Target, a DUF1918 domain-containing protein from Catellatospora (possibly a single domain of it): MTAPRNEPLWFVADGSRVVLGSEVRLDDGPGVYGVVVGVDPGHGMPVVEVRTGPQAGQVRRLWPGRIPGLRAAA

Starting antibody Fv: VH: EVQLVQSGAEVKKPGDSLKISCKGSGYNITDYYTGWVRQKPGKGLEWMGIIRLGLSVKRYSPSSLGQVSISVDKSISTAYLQWSSLKASDTAMYYCARSLDEGGYTVTGIPYEYWGQGTLVTVSS VL: QSVLTQPPSVSAAPGQKVTISCSGSNSNIEDNYVSWYQQLPETAPKLLIYEDDERPSGIPDRFSGSKSGTSATLGITGLQTGDEADYYCGTTGSNLLDLVFGTGTKVTVL

Computed backbone of the complex, before any changes:
């Protein structure tokens, strides 16, 4: 029997709250963003799918402190 | 109770289009990853791709990219696998599968807990 | 290409133990979760083991999983004729959401 997992919550570099499905800015370059698609079990890191830029389609483990902030309405 | 029920067997010719379905019940299809797996006659399992509508995730294996389309209609809890032009090499059993429960958070080596019964597709001239 | 290699077949008498290896790399087996699937003749696969060594409800404890370095192992003790099946390991592919299955192992009960 698999116990339910708690919904993940992270605080990223600018202090924003990030959850599963959050759109986040990435430090790859201007306008590059990704979406939080899951949790890496080892350290509980967000797993992010890159949505734009030359690295679009990559799925990465990222420390929350390396995520600049939410994509936001801009 | 979680169930995945797939559409029936298909006999097709090269060049035909085809869309097969996988209806999921007992859960909200947008909250889980749904994968497609094929098994050619006498061969092993081959992952084809994954979709999770709630996170706008749609990914394909290298061999499936550009060859087939995966989609979900959330209003009828149904995932689809679709070809615009079948080839004889598409002859296989096709399974849909749903990720392990609880929102499918763990994605590294994602396990598939529930499986459809399979749809046999035979493509011959 | 990243291939998860399994022995093509293993066999033993009823009541004995078999082990099935799944050989990969540090980028898949070592760093990521491994799952195992049983496929009985003419049926859909069934999840036996997830997260390296966890059993879903309804899977008896005579099925066990373990991992060391770049290799994962499925163990089946108390082998029964109903265990004759193909067994597949699975883990992450090139990207974390992608999956790769092993080459498959046929278990024969003598």
């Amino acid at each position: 029997m698999t116990a339910p997992r708690n919904e993940p919550l992270w605080f990223v570099a600018d202090g924003s709250r990030v959850v599963l499905g959050s759109e986040v800015r990435l430090d790859d370059g201007p306008g590059v963003y990704g979406v939080v698609v899951g949790v890496d079990p080892g350290h509980g890191m967000p797993v992010v799918e890159v949505r734009t830029g030359p690295q679009a389609g990559q799925v990465r483990r990222l420390w929350p402190g390396r995520i600049p902030g939410l994509r936001a309405a801009a | 109770e979680v169930q995945l029920v797939q559409s029936g067997a298909e006999v097709k010719k090269p060049g035909d289009s085809l869309k097969i379905s996988c209806k999921g019940s007992g859960y909200n299809i947008t909250d889980y990853y749904t994968g497609w797996v094929r098994q050619k006659p006498g061969k092993g399992l081959e992952w084809m791709g994954i979709i999770r509508l709630g996170l706008s995730v749609k990914r394909y294996s290298p061999s499936s990219l550009g060859q087939v389309s995966i989609s979900v209609d959330k209003s009828i809890s149904t995932a689809y696998l679709q070809w615009s032009s079948l080839k004889a090499s598409d002859t296989a059993m096709y399974y849909c599968a749903r990720s392990l429960d609880e929102g499918g958070y763990t994605v590294t080596g994602i396990p598939y807990e529930y499986w459809g019964q399979g749809t046999l597709v035979t493509v011959s001239s | 290409q990243s291939v998860l290699t399994q022995p093509p077949s293993v066999s033993a008498a009823p009541g004995q133990k078999v082990t099935i290896s799944c050989s990969g790399s540090n980028s898949n087996i070592e760093d990521n979760y491994v799952s195992w699937y049983q496929q009985l003749p003419e049926t859909a696969p069934k999840l036996l083991i997830y997260e390296d060594d966890e059993r879903p409800s309804g899977i008896p404890d005579r099925f066990s999983g373990s991992k060391s370095g770049t290799s994962a192992t499925l163990g089946i003790t108390g082998l029964q004729t109903g265990d004759e099946a193909d067994y597949y390991c699975g883990t992450t592919g090139s990207n974390l959401l992608d999956l790769v299955f092993g080459t498959g192992t046929k278990v024969t009960v003598l």

The site comprised strand residues around V37 to D40, E49, V59 and R61, together with loops including the N-terminal segment, L20, P41 to H43, and R51. The heavy chain initially met V37, V39, E49 and the N-terminal segment, while the light chain lay mainly against P41, V59 and R61.

Binder residues carry H: or L: for the heavy or light chain, and target residues have no prefix. Numbering is sequential along each chain. All structures and mutation effects were computed by prediction, and none was measured.

## Candidate 1

R to N at position H:59, with Y to R at position L:50, left a far weaker predicted binder than the starting design. In CDR-H2, H:R59 had formed a salt bridge with E49, hydrogen-bonded to the G57 backbone and rested against V59. Framework residue L:Y50 had made no consistent contact. The variant could not be placed reliably, plausibly because short, neutral asparagine cannot replace that salt bridge, although neither mutation was tested alone.

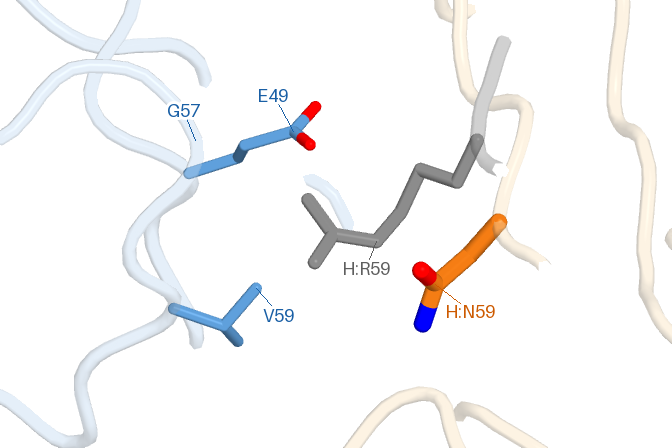
R to N at H:59 near E49, G57 and V59, with the old side chain gray, the new one orange and target residues blue. Dashes in these pictures mark polar contacts in a single prediction; the text counts only contacts that most of the models share.

## Candidate 2

The variant with V to Q at position H:57 and T to W at position H:106, modelled with the target, seemed a much weaker binder. H:V57 had packed against V37, while H:T106 in CDR-H3 had hydrogen-bonded to R5 and touched P41. No dependable binding arrangement emerged. Polar glutamine at a hydrophobic contact, bulky tryptophan near P41, or both may have been responsible.

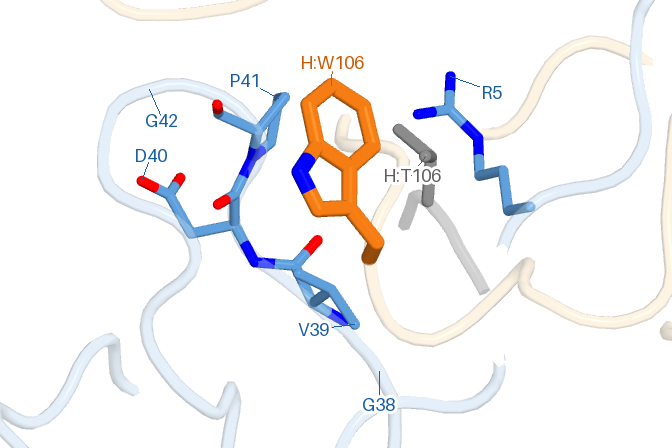
T to W at H:106, superimposed on the earlier design's pose, near R5 and G38 to G42.

## Candidate 3

The predicted outcome of T to K at position H:108 was a greatly destabilized complex. This CDR-H3 threonine had only grazed D40, P41 and R61, yet with lysine the binder's placement became uncertain. A long, positive side chain may have lacked room or been repelled by R61, despite the nearby acidic D40.

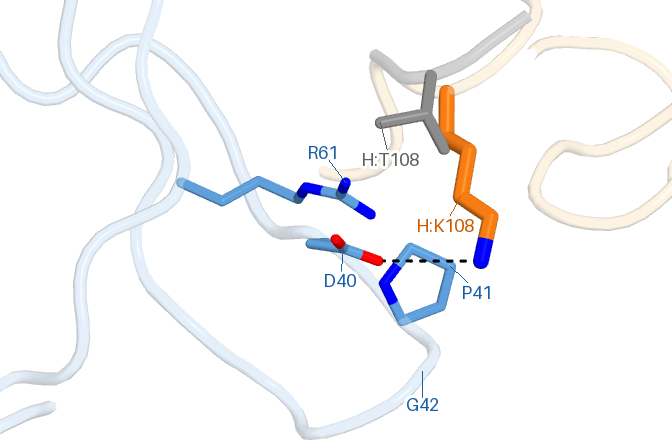
T to K at H:108, near D40, P41, G42 and R61.

## Candidate 4

In the model, Y to W at position H:105 and T to G at position H:106 appeared to improve binding. H:Y105 had packed against R5, P8, L20 and V39 and made a backbone-to-backbone hydrogen bond with V39. Tryptophan lay against R5, V39 and P41 and bonded to the N6 backbone.

Glycine gave up threonine's contacts with R5 and P41 but took over the backbone pairing with V39, and L:L96 gained a similar pairing with V59. Glycine's flexibility may have let CDR-H3 meet the strand while accommodating the larger ring. Both mutations entered the running best, their separate contributions unknown.

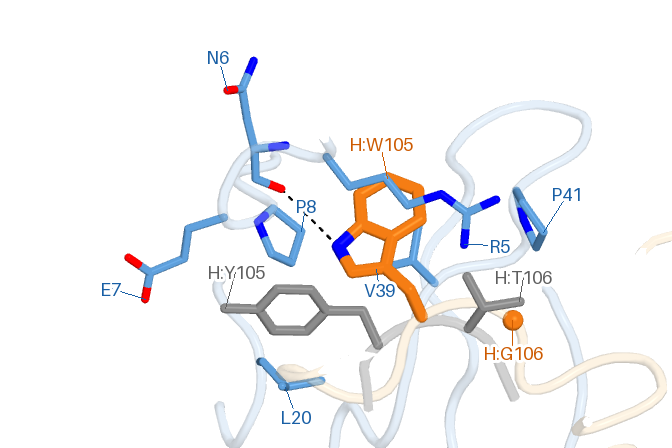
Y to W at H:105 and T to G at H:106, near R5 to P8, L20, V39 and P41.

## Candidate 5

With P to G at position H:111, the binder was predicted to grip the target better than candidate 4. Neither residue made lasting target contact, but elsewhere in CDR-H3, H:T108 gained hydrogen bonds to the V39 backbone through its own backbone and side chain. H:W105 gained packing against E7 while losing its N6 bond and V39 packing, and L:N95 lost its bond to V59.

Removing proline's rigid ring may have let the loop settle along the strand. This mutation joined the previous two in the running best.

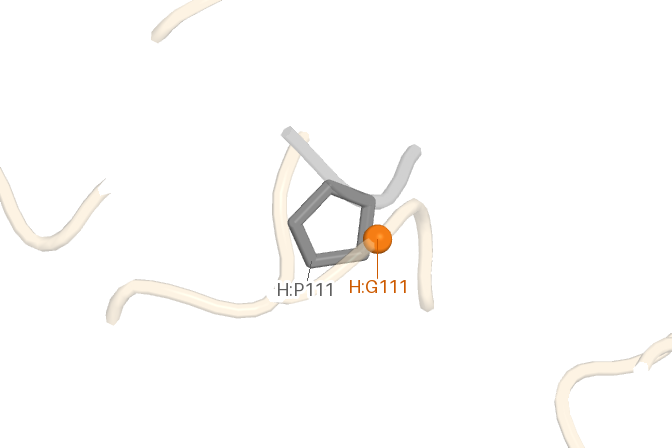
P to G at H:111, with no target residue close enough to show.

## Candidate 6

Y to S at position L:33, with E to G at position L:51, merited a look because it severely impaired predicted binding. L:Y33 in CDR-L1 had covered D40, P41 and G42, hydrogen-bonding to D40 and the G42 backbone, while L:E51 in CDR-L2 had touched P41.

Serine only brushed P41, and glycine made no stable contact. H:G106 and H:T108 lost their backbone pairing with V39, although H:W105 regained packing there. The smaller residues probably left the P41 loop poorly supported.

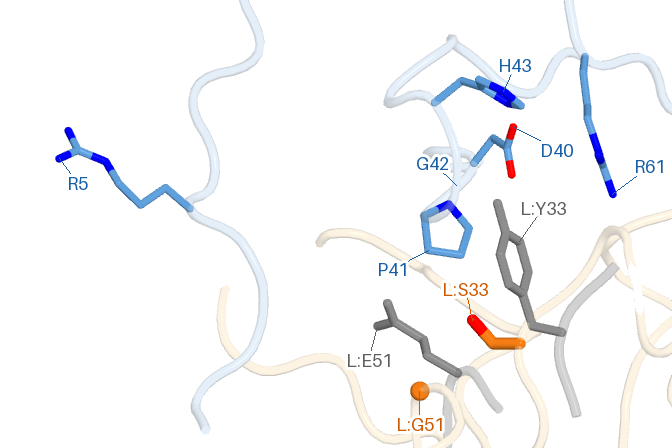
Y to S at L:33 and E to G at L:51, near R5, D40 to H43, and R61.

## Candidate 7

L to A at position L:99 left a far weaker binder in the prediction. Neither side chain at this CDR-L3 position engaged the target, so direct contacts did not explain the result. Elsewhere, H:V107 lost its P41 packing, H:T108 a bond to V39 and L:Y33 its bond to D40, suggesting that leucine had supported the binding loops from within.

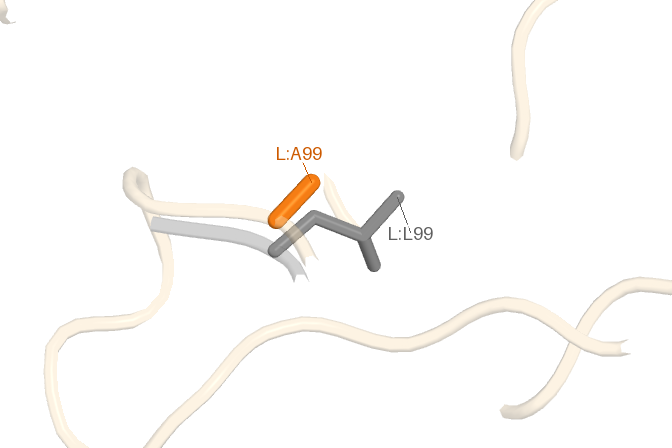
L to A at L:99, with no target residue near enough to draw.

## Candidate 8

Modelled in complex, the variant with Y to Q at position H:33 and S to N at position L:57 seemed a much weaker binder. H:Y33 in CDR-H1 had hydrogen-bonded to the V37 backbone, whereas glutamine held no contact. In CDR-L2, asparagine skimmed M1 where serine had been unengaged. New packing elsewhere against T2, V37 and V47 apparently did not compensate, and CDR-H3 packing against P41 and the L:Y33 bond to D40 were also lost.

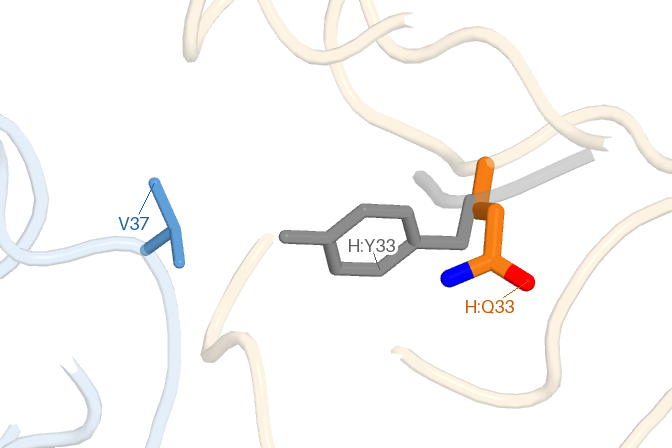
Y to Q at H:33, near V37.

## Candidate 9

The computed outcome of Y to L at position H:33 alone was a strongly destabilized complex. The V37 bond again disappeared, with the same losses at P41 and D40. Neither glutamine nor leucine kept the contact, suggesting that this position needed tyrosine's reach and terminal hydroxyl.

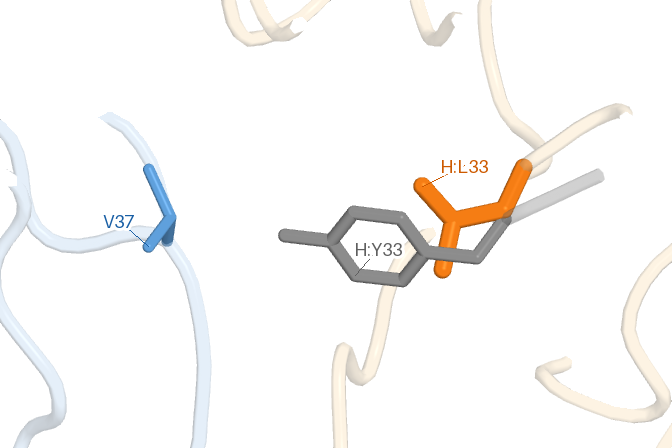
Y to L at H:33, near V37.

## Candidate 10

In the model, R to A at position H:59 and Y to N at position H:114 appeared to make binding far worse. Alanine could supply neither the E49 salt bridge nor the G57 bond, while H:Y114 in CDR-H3 had made no regular target contact. As in candidate 1, no reliable placement emerged. This pointed to the arginine, although a second mutation was present both times.

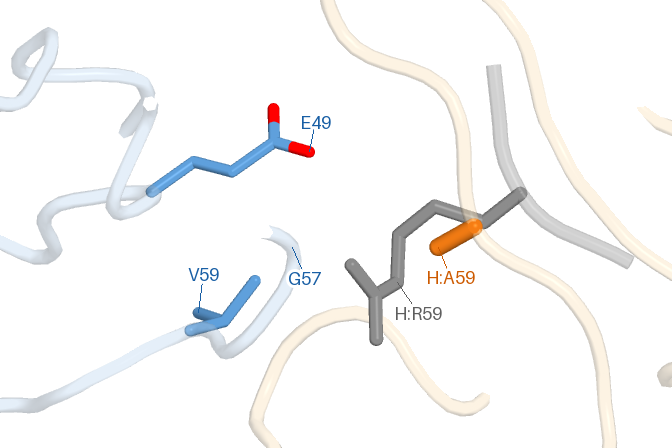
R to A at H:59, near E49, G57 and V59.

## Candidate 11

With V to L at position H:107 and N to L at position L:95, the predicted grip was much poorer. H:L107 packed against V39 where valine had met P41, and L:L95 scarcely reached V59, against which asparagine had rested. H:W105 gained packing, but H:T108 lost its backbone pairing with V39 and L:Y33 its hold on D40. The longer side chain at H:107 may have displaced CDR-H3, though its effect was not isolated.

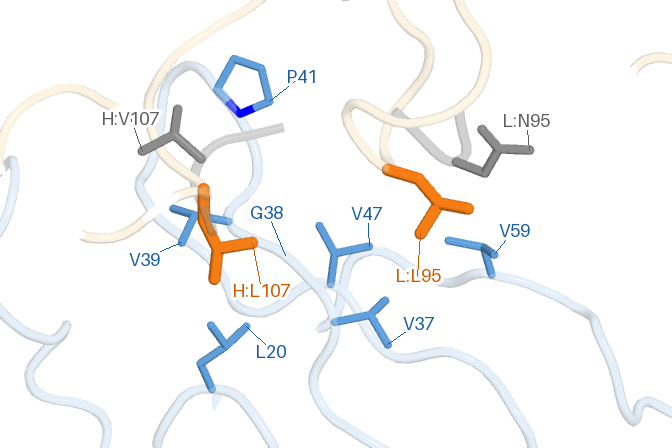
V to L at H:107 and N to L at L:95, with target residues including V39, P41 and V59.

## Candidate 12

W to K at position H:105, with L to E at position L:96, was notable for greatly impairing modelled binding. Tryptophan had lain along R5 to P8, and the CDR-L3 leucine against D40 and R61. The variant had no well-defined position on the target. Charged side chains were apparently poor substitutes for this packing at one or both positions.

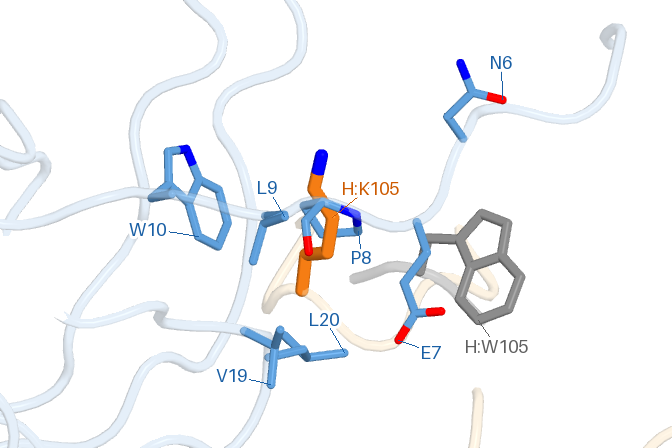
W to K at H:105, superimposed on the earlier design's pose, near N6 to W10, V19 and L20.

## Candidate 13

Y to W at position L:33 left a far weaker predicted binder. Tryptophan kept the P41 packing but none of tyrosine's contacts with D40 and G42, and H:V107, H:I110 and L:E51 all lost their packing against P41. An aromatic ring alone thus seemed insufficient, and tyrosine's size and hydroxyl probably both mattered.

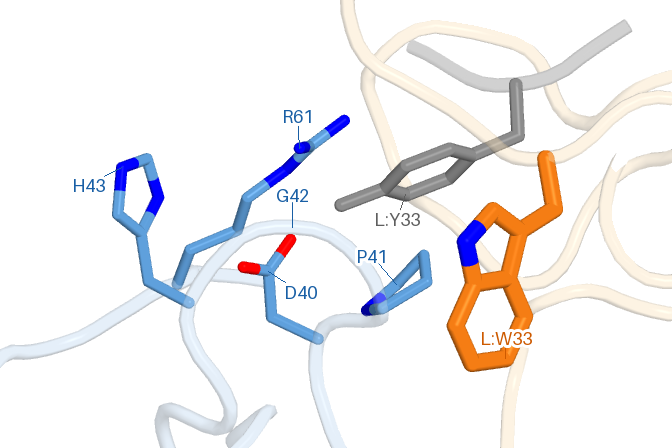
Y to W at L:33, near D40 to H43 and R61.

## Candidate 14

The variant with L to F at position H:100 and P to V at position L:56 seemed a weaker binder when modelled, though the loss was less severe than the earlier ones. These CDR-H3 and CDR-L2 positions had no persistent target contact before or after, so the effect was presumably indirect. L:L96 gained V47 packing, while H:T108 lost a bond to V39, H:I110 its P41 packing and L:S94 its bond to R61.

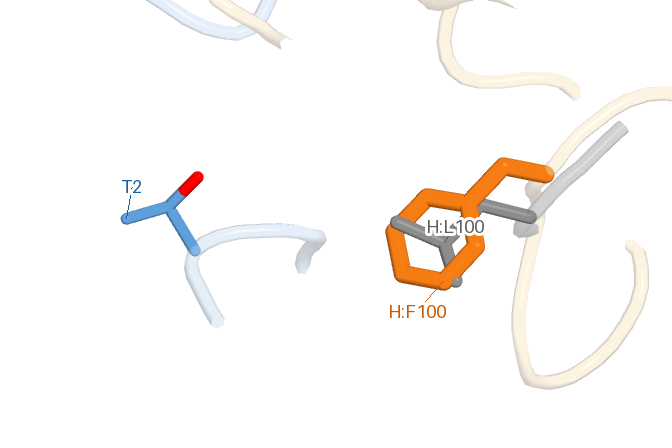
L to F at H:100, near T2.

## Candidate 15

The predicted outcome of S to N at position H:56 and S to Q at position H:99 was a more stable complex than the running best, still candidate 5. H:S56 in CDR-H2 had made only glancing contact with E49 and R51, whereas H:N56 hydrogen-bonded to R51 through its backbone. Position H:99 in CDR-H3 had no consistent contact with either side chain.

Serine had made the same R51 bond in the starting design, so the gain may have reflected loop positioning. Both mutations were kept, and neither could be credited alone.

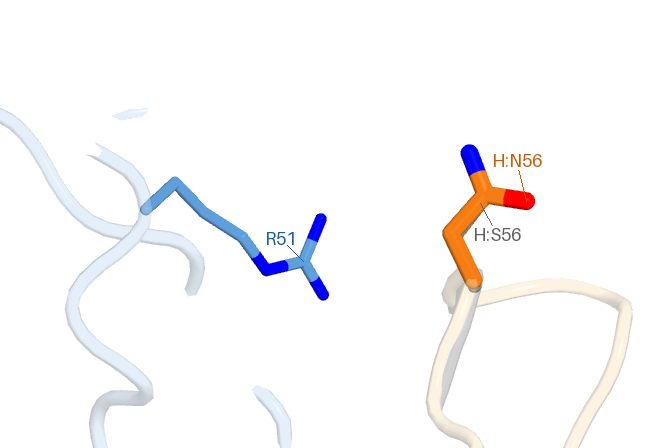
S to N at H:56, near R51.

## The overall best design and the target's preferences

Candidate 15 was the overall best, with far better predicted binding than the start: VH: EVQLVQSGAEVKKPGDSLKISCKGSGYNITDYYTGWVRQKPGKGLEWMGIIRLGLNVKRYSPSSLGQVSISVDKSISTAYLQWSSLKASDTAMYYCARQLDEGGWGVTGIGYEYWGQGTLVTVSS VL: QSVLTQPPSVSAAPGQKVTISCSGSNSNIEDNYVSWYQQLPETAPKLLIYEDDERPSGIPDRFSGSKSGTSATLGITGLQTGDEADYYCGTTGSNLLDLVFGTGTKVTVL

It carried H:N56, H:Q99, H:W105, H:G106 and H:G111 with an unchanged light chain, and its interface was predicted with confidence.

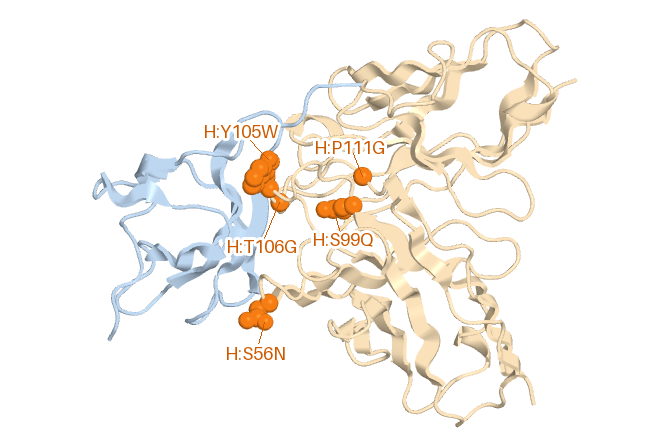
The final complex, with the target pale blue, the binder pale orange and side chains that differ from the start as orange spheres.

The predictions favored a CDR-H3 that paired with the V39 backbone through H:G106 and H:T108, laid a large aromatic at H:105 along R5 to P8, and had glycine in place of proline at H:111. They also favored tyrosine at H:33 for the V37 backbone and at L:33 for D40 to G42. Paired mutations gave less direct support for arginine at H:59 opposite E49, and for aliphatic side chains at H:57, H:107 and L:96.

The predictions argued against replacing either tyrosine, removing the arginine, placing lysine at H:108 or exchanging packing residues for charged ones. They also disfavored shrinking L:L99, which appeared to matter without contacting the target.